Fitting a minibinder to a RimI-like acetylase

The site on this target, a ribosomal protein S18 acetylase RimI-like enzyme from Nocardioidaceae, posed a mixed chemical problem. A binder had to cover a helix face of small, nonpolar residues, accommodate the charges around it, and satisfy backbone groups in a neighboring glycine-rich loop. All structures and binding effects described here were computed, and none was tested by experiment.

Target sequence: MAAPDRSPASSVRLERRTSDDPQVVALVGRYVAELDERFPGGFAVSGPDDLVDPGGHYLLATVDGAPAAVGGVRAVASPEGAAEVKRMWVDPAYRGLGLGRRMLTALEELAVEHGHRTVVLDTNRTLGEALSMYAAAGYREVERYNDNPYAEAFFRKEL

Starting binder: MSRLERLAEVARREIEEKRREAGFSEAQVELYRNVLFLVFFKYSPGSSGYIMLFITEKRVQVFYGLPGSPGDVERSIERVERIYREILEAAERQ

Predicted complex (target, then binder):
């Protein structure tokens, strides 16, 4: 994909979508492909999508109608009362436009709308720009709160 | 042409007939970097779901968001498994 024109006149929209929305599924797939994840040999089932309604919500960002970023948020049992932000991904062609921060803010607002006062997330430390974004957005690093083997850092924000 | 590219070519040609025969509402094929995605969608009144195959040169991984009983989910995944094996066999004959 060629790099798009990022002029100030471009239309950026963030929309709520269900987990089975074809555009969401496609971008989540690309997110997984870009993680340097190890997969078991042969045919394996990795488990259900844990952002399925009603407990989970996706947002899709489009730029001039083209899907550009995805992110989700769900209720979690631990920490009690928290929402967890997951699967934040910005297409490389659309990076540098602040979409990651806009997506995070929108997911936090969605968490508040659904009664959550705390947001948590995990991430990989090699994603330095993401770590800077979380710090700027008021997240602090905390102890591990889940058993995700790929998570290297854990963050929390009170809303 | 790589093995994955051959598989993608067969999938693009055959997936519409196969998803229809298996009772899926829609399907997509995408080759992105070194991963072939085969995605099957199932629509119901008031709900819908999907099964995504994440296929590399060495492995297949299934990710899904389906409503229904565990048994119905398992049967849907088995149908997708069968479709994948048929496409794989066809690609190996090329």
């Amino acid at each position: 994909m060629a790099a798009p024109d990022r002029s100030p006149a471009s239309s950026v929209r963030l929309e709520r979508r269900t987990s089975d929305d074809p555009q969401v599924v496609a971008l989540v797939g690309r997110y997984v492909a870009e993680l340097d994840e190890r997969f078991p040999g042969g045919f394996a089932v990795s488990g259900p999508d844990d952002l399925v309604d009603p407990g989970g919500h996706y947002l899709l960002a489009t730029v001039d109608g083209a899907p550009a970023a995805v992110g989700g948020v769900r209720a979690v049992a631990s920490p009690e009362g928290a929402a967890e932000v997951k699967r934040m991904w910005v297409d490389p062609a659309y990076r540098g436009l602040g979409l990651g921060r806009r997506m995070l803010t929108a997911l936090e607002e969605l968490a508040v709308e659904h009664g959550h006062r705390t947001v948590v997330l995990d991430t990989n430390r090699t994603l330095g720009e993401a770590l800077s974004m979380y710090a700027a957005a008021g997240y602090r690093e905390v102890e591990r709160y889940n058993d995700n083997p790929y998570a290297e850092a854990f963050f929390r924000k009170e809303l | 042409m790589s093995r994955l590219e051959r598989l993608a070519e067969v999938a693009r040609r055959e997936i519409e007939e196969k998803r229809r025969e298996a009772g899926f509402s829609e399907a997509q094929v995408e080759l992105y970097r070194n991963v072939l995605f085969l995605v099957f969608f199932k629509y119901s009144p008031g709900s819908s779901g999907y099964i995504m195959l994440f296929i590399t040169e060495k492995r297949v991984q299934v990710f899904y968001g389906l409503p229904g009983s565990p048994g119905d989910v398992e049967r849907s995944i088995e149908r997708v498994e069968r479709i994948y094996r048929e496409i794989l066999e066809a690609a190996e004959r090329q």

The 94-residue binder laid a four-stranded sheet across the site, with strands 1 to 3 over the helix and strand 4 along the loop. Each trial changed the incumbent, meaning the best design up to that point.

Trial 1. E30Q/Y32I/R33E/F63V changed both edges of the sheet. In and just after strand 1, binder Glu30 and Arg33 had formed salt bridges with target Arg30 and Glu34, while Tyr32 met target Arg30, Ala33 and Glu34. On strand 4, Phe63 had touched target Asp49. Predicted binding was essentially unchanged, and the incumbent stayed. The binder shifted and lost both salt bridges, while its Val63 reached target Val45 as well as Asp49. The bridges were probably dispensable or offset by new contacts.

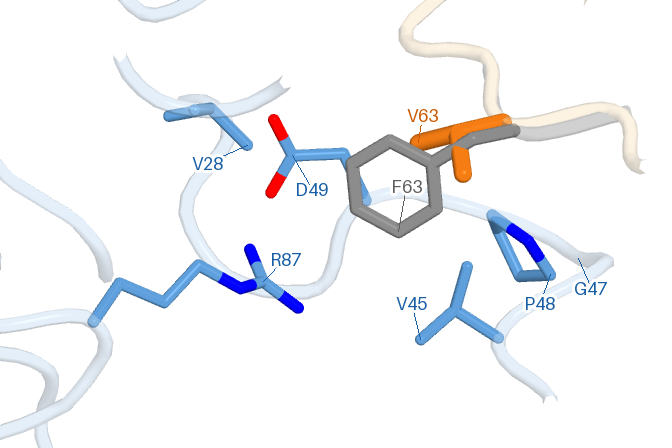
F63V, with the old side chain in gray, the new one in orange, and target residues including Val45 and Asp49 in blue. In every panel, a dashed line is a polar contact in that particular model; the text goes by what most predictions agree on, which may be fewer bonds.

Trial 2. E26T/Y32S/R33N/Y84M again replaced the binder's Tyr32 and Arg33, both partners of target Glu34. Glu26 on strand 1 had only grazed target Pro22, and Tyr84 on binder helix 2 had no consistent contact. Computed binding went down, and the changes were dropped. The variant could not be placed reliably, so no contacts explained the loss.

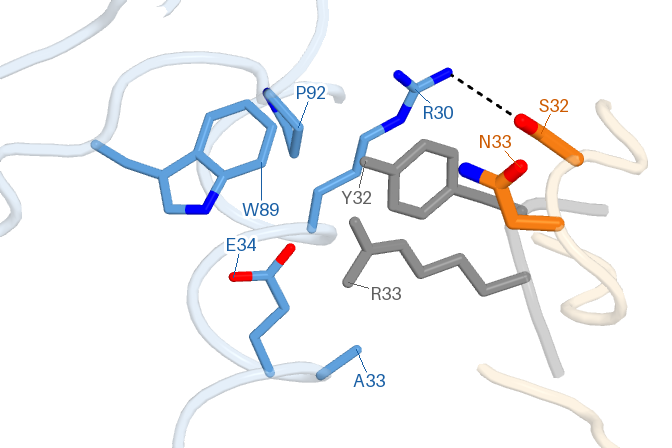
Y32S and R33N, with target Arg30, Ala33 and Glu34.

Trial 3. F54V altered a strand 3 residue that lay against Val32 and Ala33 of the target helix. Predicted binding was greatly improved, and this became the incumbent. Val54 kept both partners, while binder Met52 gained target Val25 and Val28, and binder Phe37 gained target Arg30. A hydrogen bond from binder Ser48 to target Asp20 was lost. Valine is compact and suits a strand, so it probably let the sheet settle more snugly than the bulky ring had.

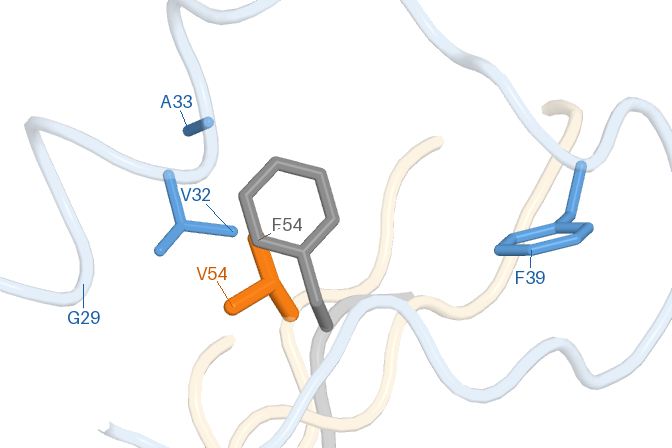
F54V, with target Gly29, Val32, Ala33 and Phe39.

Trial 4. M52Q put an amide on strand 3, where methionine had covered target Val25, Val28 and Gly29. Computed binding held about level, so Met52 stayed. Gln52 touched target Val25 and hydrogen-bonded to its backbone, which may have compensated for the reduced nonpolar coverage.

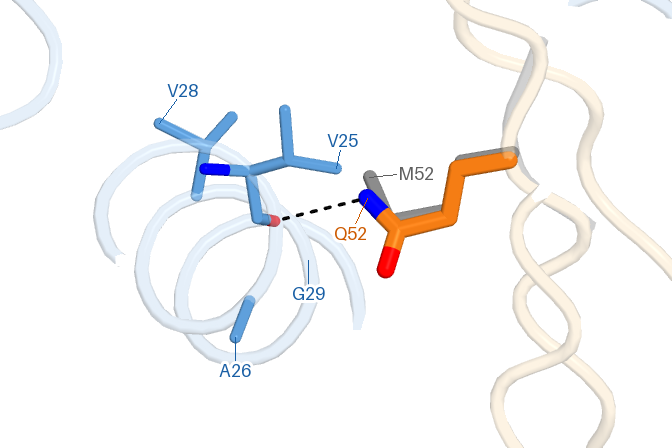
M52Q, with target Val25, Ala26, Val28 and Gly29.

Trial 5. Q28L/R59L/V60K/F63S fell mostly on strand 4. There, Arg59 had brushed the end of the target helix, Val60 had paired with the backbone of target Gly42 and Ala44, and Phe63 had sat among target Val28, Val32, Gly47 to Asp49 and Arg87. Gln28 on strand 1 had skimmed target Pro22. The variant was a far poorer predicted binder and was discarded. No dependable binding geometry emerged. Removing the ring between the target's helix and loop was a plausible cause, but no change was isolated.

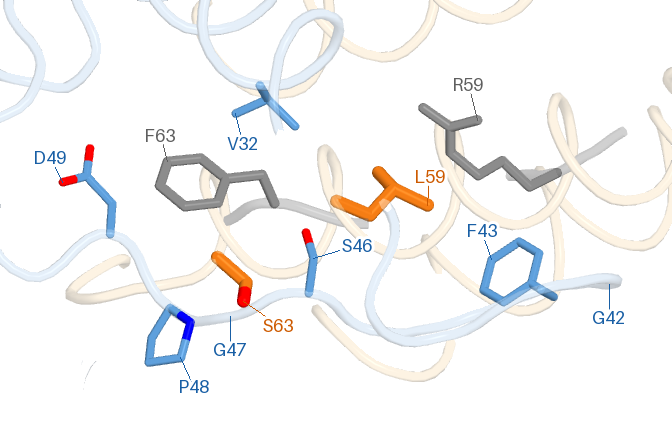
F63S and R59L overlaid on the earlier design's pose, with target Val32, Phe43, Pro48 and Asp49.

Trial 6. Q28M/Y32F/R33K/F41W changed strand 2's Phe41, which had rested on target Pro22 and Val25. Binder Gln28, Tyr32 and Arg33 had met target Pro22 (faintly), Arg30 and Pro92, respectively. Expected affinity was about the same, and the incumbent stood. Trp41 traded target Val25 for a hydrogen bond to the backbone of target Asp20, Phe32 kept target Arg30, and Met28 and Lys33 found no lasting partner. These peripheral exchanges apparently mattered little or canceled out.

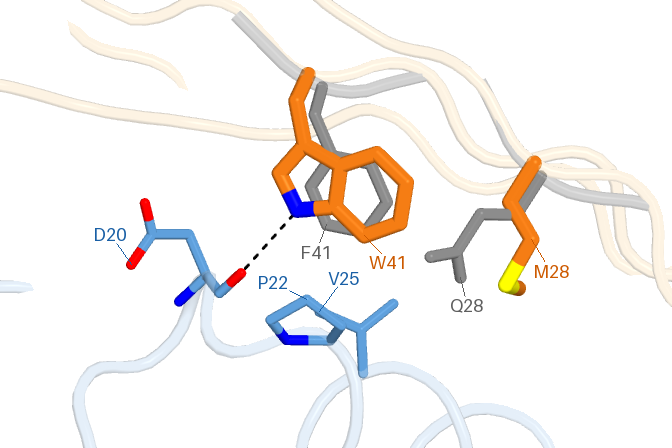
F41W and Q28M, with target Asp20, Pro22 and Val25.

Trial 7. F37L/Q61N/Y64W/P67K replaced a strand 2 ring that had covered target Gly29 and Arg30. On strand 4, Gln61 had made only glancing contacts, and Tyr64 had run along target Val45 and Gly47 to Asp49. Pro67, in the binder's following loop, had no steady partner. Computed binding went up, and all four changes were carried forward. Asn61 hydrogen-bonded to the backbone of target Phe43, Val45 and Ser46, and Trp64 paired with the backbone of target Gly47 and Asp49. Lys67 reached target Val52 and Asp53, Leu37 covered target Ala26 and Gly29, and binder Arg59 gained a salt bridge to target Asp36. Satisfying more of the loop's backbone probably helped, though the credit could not be divided.

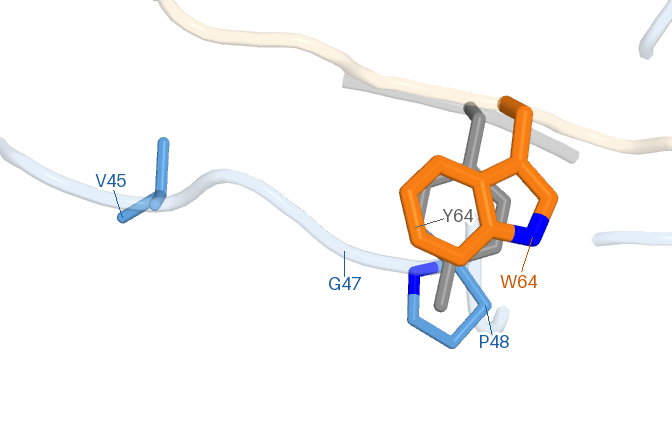
Y64W, with target Val45, Gly47 and Pro48.

Trial 8. V39A trimmed a strand 2 side chain that had leaned on target Val25. Predicted binding hardly moved, and valine was retained. Ala39 only just reached that partner, but binder Phe41 regained contact with it, perhaps making up the difference.

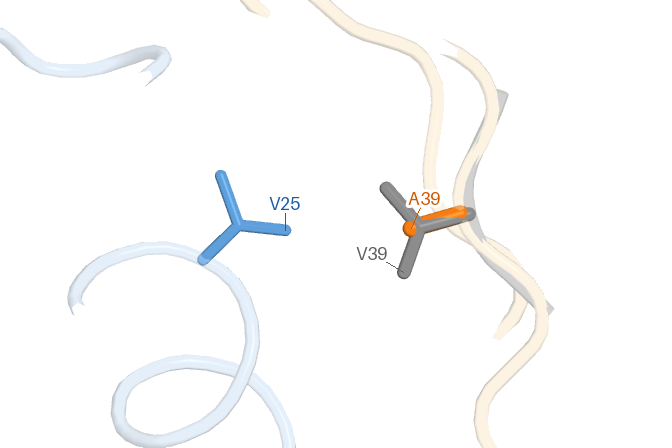
V39A, with target Val25.

Trial 9. T56Y/N61V/W64E/K67N changed strand 3's Thr56, which had touched target Ala33 and hydrogen-bonded to target Asp36. Binder Asn61, Trp64 and Lys67 had all bonded to the target loop's backbone. Predicted binding was sharply reduced, and the set was rejected. Tyr56 still bonded to target Asp36, but Val61 lost the loop hydrogen bonds, Glu64 lost target Gly47, and Asn67 scarcely reached the target. A looser hold on the loop was the likely cause, since valine's side chain cannot hydrogen-bond. Glutamate near target Asp49 may have added repulsion.

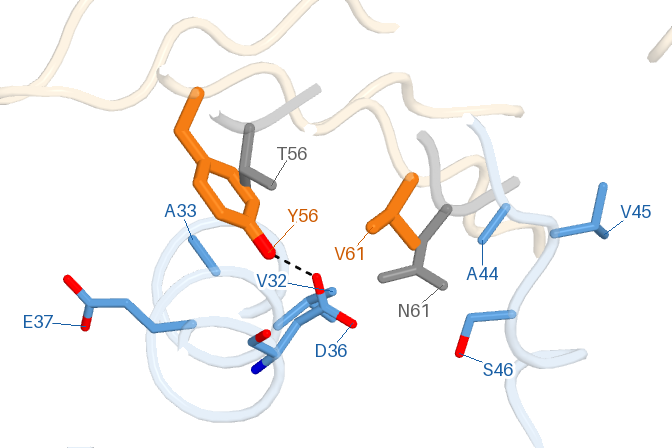
N61V and T56Y, with target Val32, Asp36, Val45 and Ser46.

Trial 10. Y32F/L37N/R59L/F63W spanned three strands. Binder Tyr32 had contacted target Arg30 and Asp91, Leu37 had covered target Ala26 and Gly29, Arg59 had paired with target Asp36, and Phe63 had met target Val28, Asp49 and Arg87. Computed binding fell steeply, leaving the incumbent in place. With no trustworthy placement, the cause was uncertain. Candidates included an amide on a nonpolar patch, a missing salt bridge and an oversized ring.

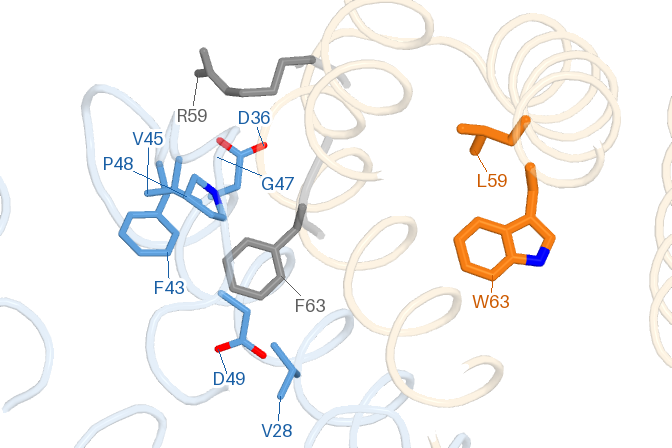
R59L and F63W overlaid on the earlier design's pose, with target Val28, Asp36 and Asp49.

Trial 11. W64Y restored the original strand 4 residue, where tryptophan had lain over target Gly47 and Pro48. Predicted binding was effectively unchanged, and Trp64 stayed. Tyr64 kept the same packing and the backbone pairing with target Gly47 and Asp49. Either ring seemed adequate, suggesting that the gain in trial 7 came from the other changes.

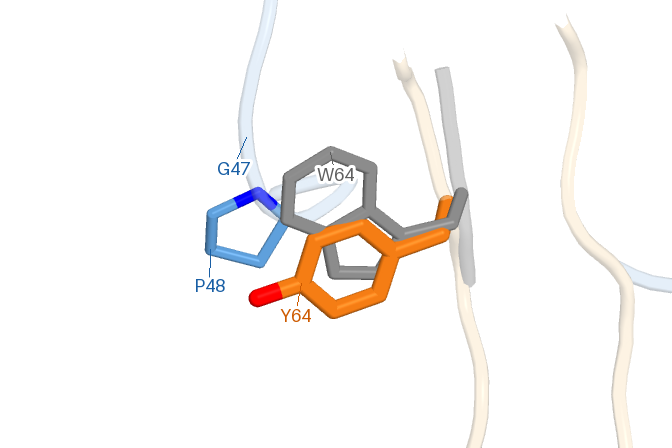
W64Y, with target Gly47 and Pro48.

Trial 12. Y50D replaced a strand 3 tyrosine that had nestled against target Ser19, Asp20 and Val25 and hydrogen-bonded to target Asp49. This change alone was expected to reduce affinity greatly, and it was not kept. The binder no longer had a well-defined position. Aspartate probably left a gap while bringing negative charge near the target's Asp20 and Asp49.

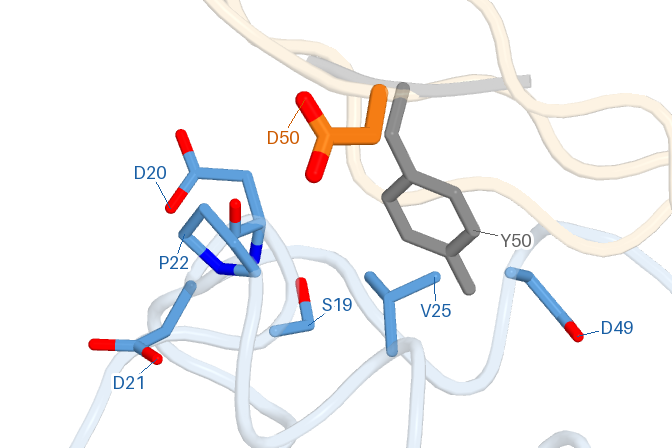
Y50D, with target Ser19, Asp20, Val25 and Asp49.

Trial 13. Y32V/R33E/V39L/V62L altered binder Tyr32 and Arg33, which had met target Arg30, Asp91 and Pro92 between them. Binder Val39 had touched target Val25, and Val62 on strand 4 had bonded through its backbone to target Ser46 and Gly47. The variant was a comparable predicted binder and did not displace the incumbent. Leu62 lay against target Phe43 and Val45, and Leu39 added target Ala26, but the contacts with target Asp91 and Pro92 disappeared, as did binder Glu30's salt bridge. Extra packing may have balanced those losses.

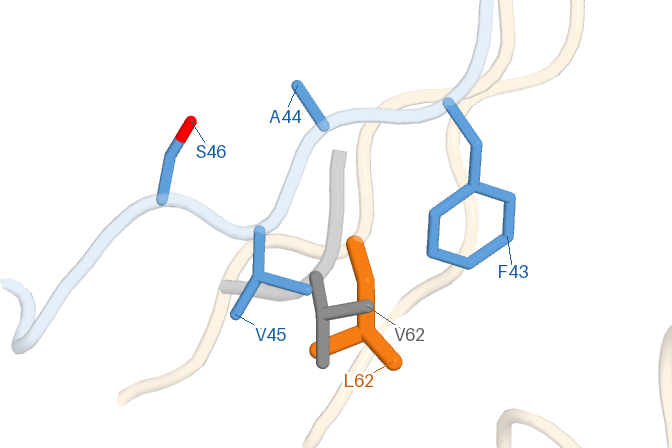
V62L, with target Phe43, Ala44, Val45 and Ser46.

Trial 14. E30F put a ring on strand 1 in place of the salt-bridge partner of target Arg30. Computed binding stayed much the same, and glutamate remained. Phe30 settled against target Ala26, while binder Tyr32 lost its hydrogen bond to target Asp91. Salt bridges at an interface's rim compete with water, which could explain why this one was replaceable.

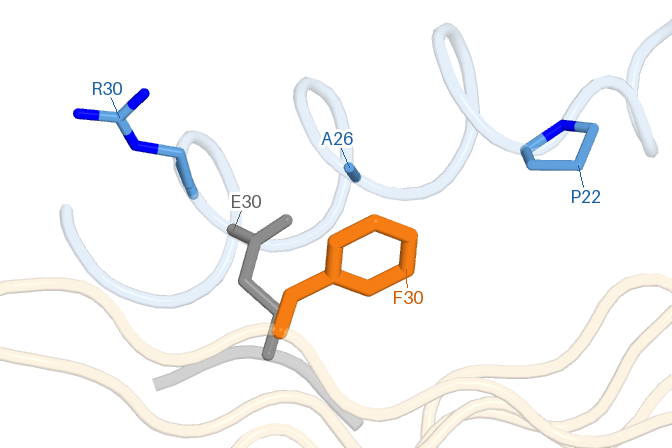
E30F, with target Pro22, Ala26 and Arg30.

Trial 15. Y32M/M52L/T56I/K67Y changed strand 3's Met52 and Thr56, which had touched the target helix at Val25, Val28 and Gly29 and at Ala33 and Asp36. Binder Tyr32 had met target Arg30 and Asp91, and Lys67 had held target Val52 and Asp53. Predicted binding was much reduced, and the changes were dropped. No convincing arrangement was found. Isoleucine's lack of a hydroxyl for target Asp36 may have contributed, as may leucine's branching or the loss of lysine.

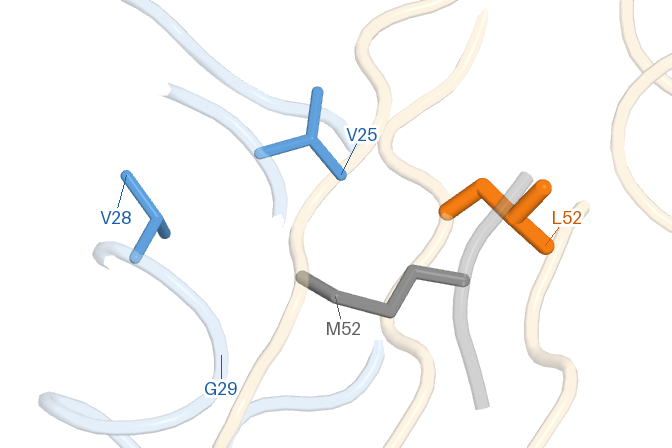
M52L overlaid on the earlier design's pose, with target Val25, Val28 and Gly29.

Trial 16. Y32E replaced the strand 1 ring that had rested on target Arg30 and hydrogen-bonded to target Asp91. Expected affinity was similar, so the incumbent stayed. Glu32 made a backbone hydrogen bond with target Arg30, binder Val35 also engaged that arginine, and binder Arg33 formed a salt bridge with target Asp91. This edge seemed able to rearrange at little cost.

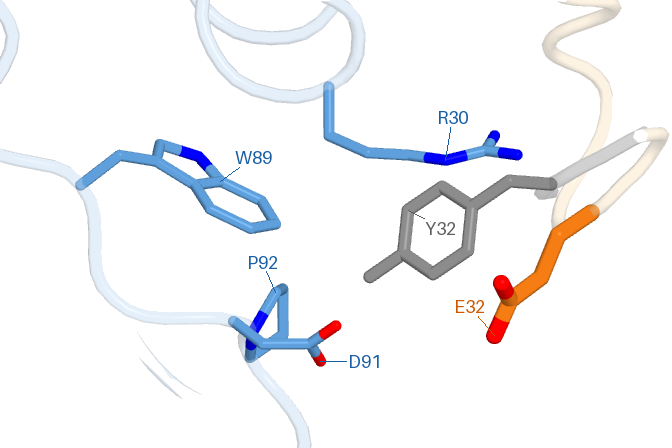
Y32E, with target Arg30, Trp89, Asp91 and Pro92.

The best design overall came from trial 7. It carried F37L/F54V/Q61N/Y64W/P67K and was a far better predicted binder than the start.

Final binder: MSRLERLAEVARREIEEKRREAGFSEAQVELYRNVLLLVFFKYSPGSSGYIMLVITEKRVNVFWGLKGSPGDVERSIERVERIYREILEAAERQ

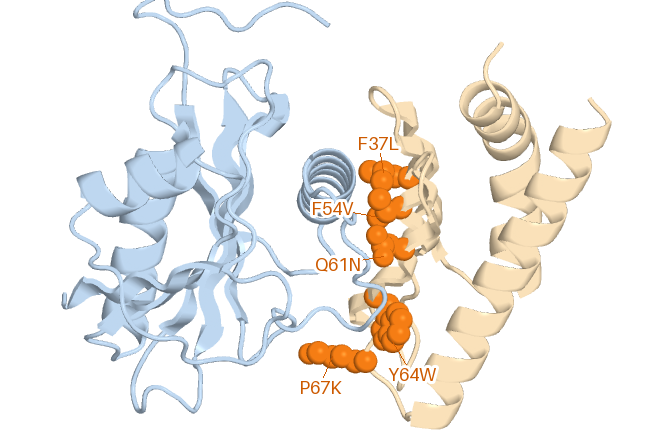
The final complex, with the target in pale blue, the binder in pale orange, and side chains that differ from the start as orange spheres.

Against the target helix, the predictions favored a compact nonpolar residue at binder position 54 and tyrosine rather than aspartate at 50, the two preferences established by single changes. Binder Leu37 and Met52 completed that surface, although glutamine also served at 52. Along the target loop, the predictions favored backbone pairing with strand 4, either tyrosine or tryptophan at 64, and probably a short amide at 61 and lysine at 67. Binder positions 30, 32, 33 and 39 accepted varied side chains without a predicted gain.

The clearest things to avoid were a bulky ring at binder position 54 and a short acid at 50. Combined changes also argued, less firmly, for keeping binder Thr56 and Arg59 as polar partners of target Asp36, and a medium-sized hydrophobic residue at 63 between the target's helix and loop.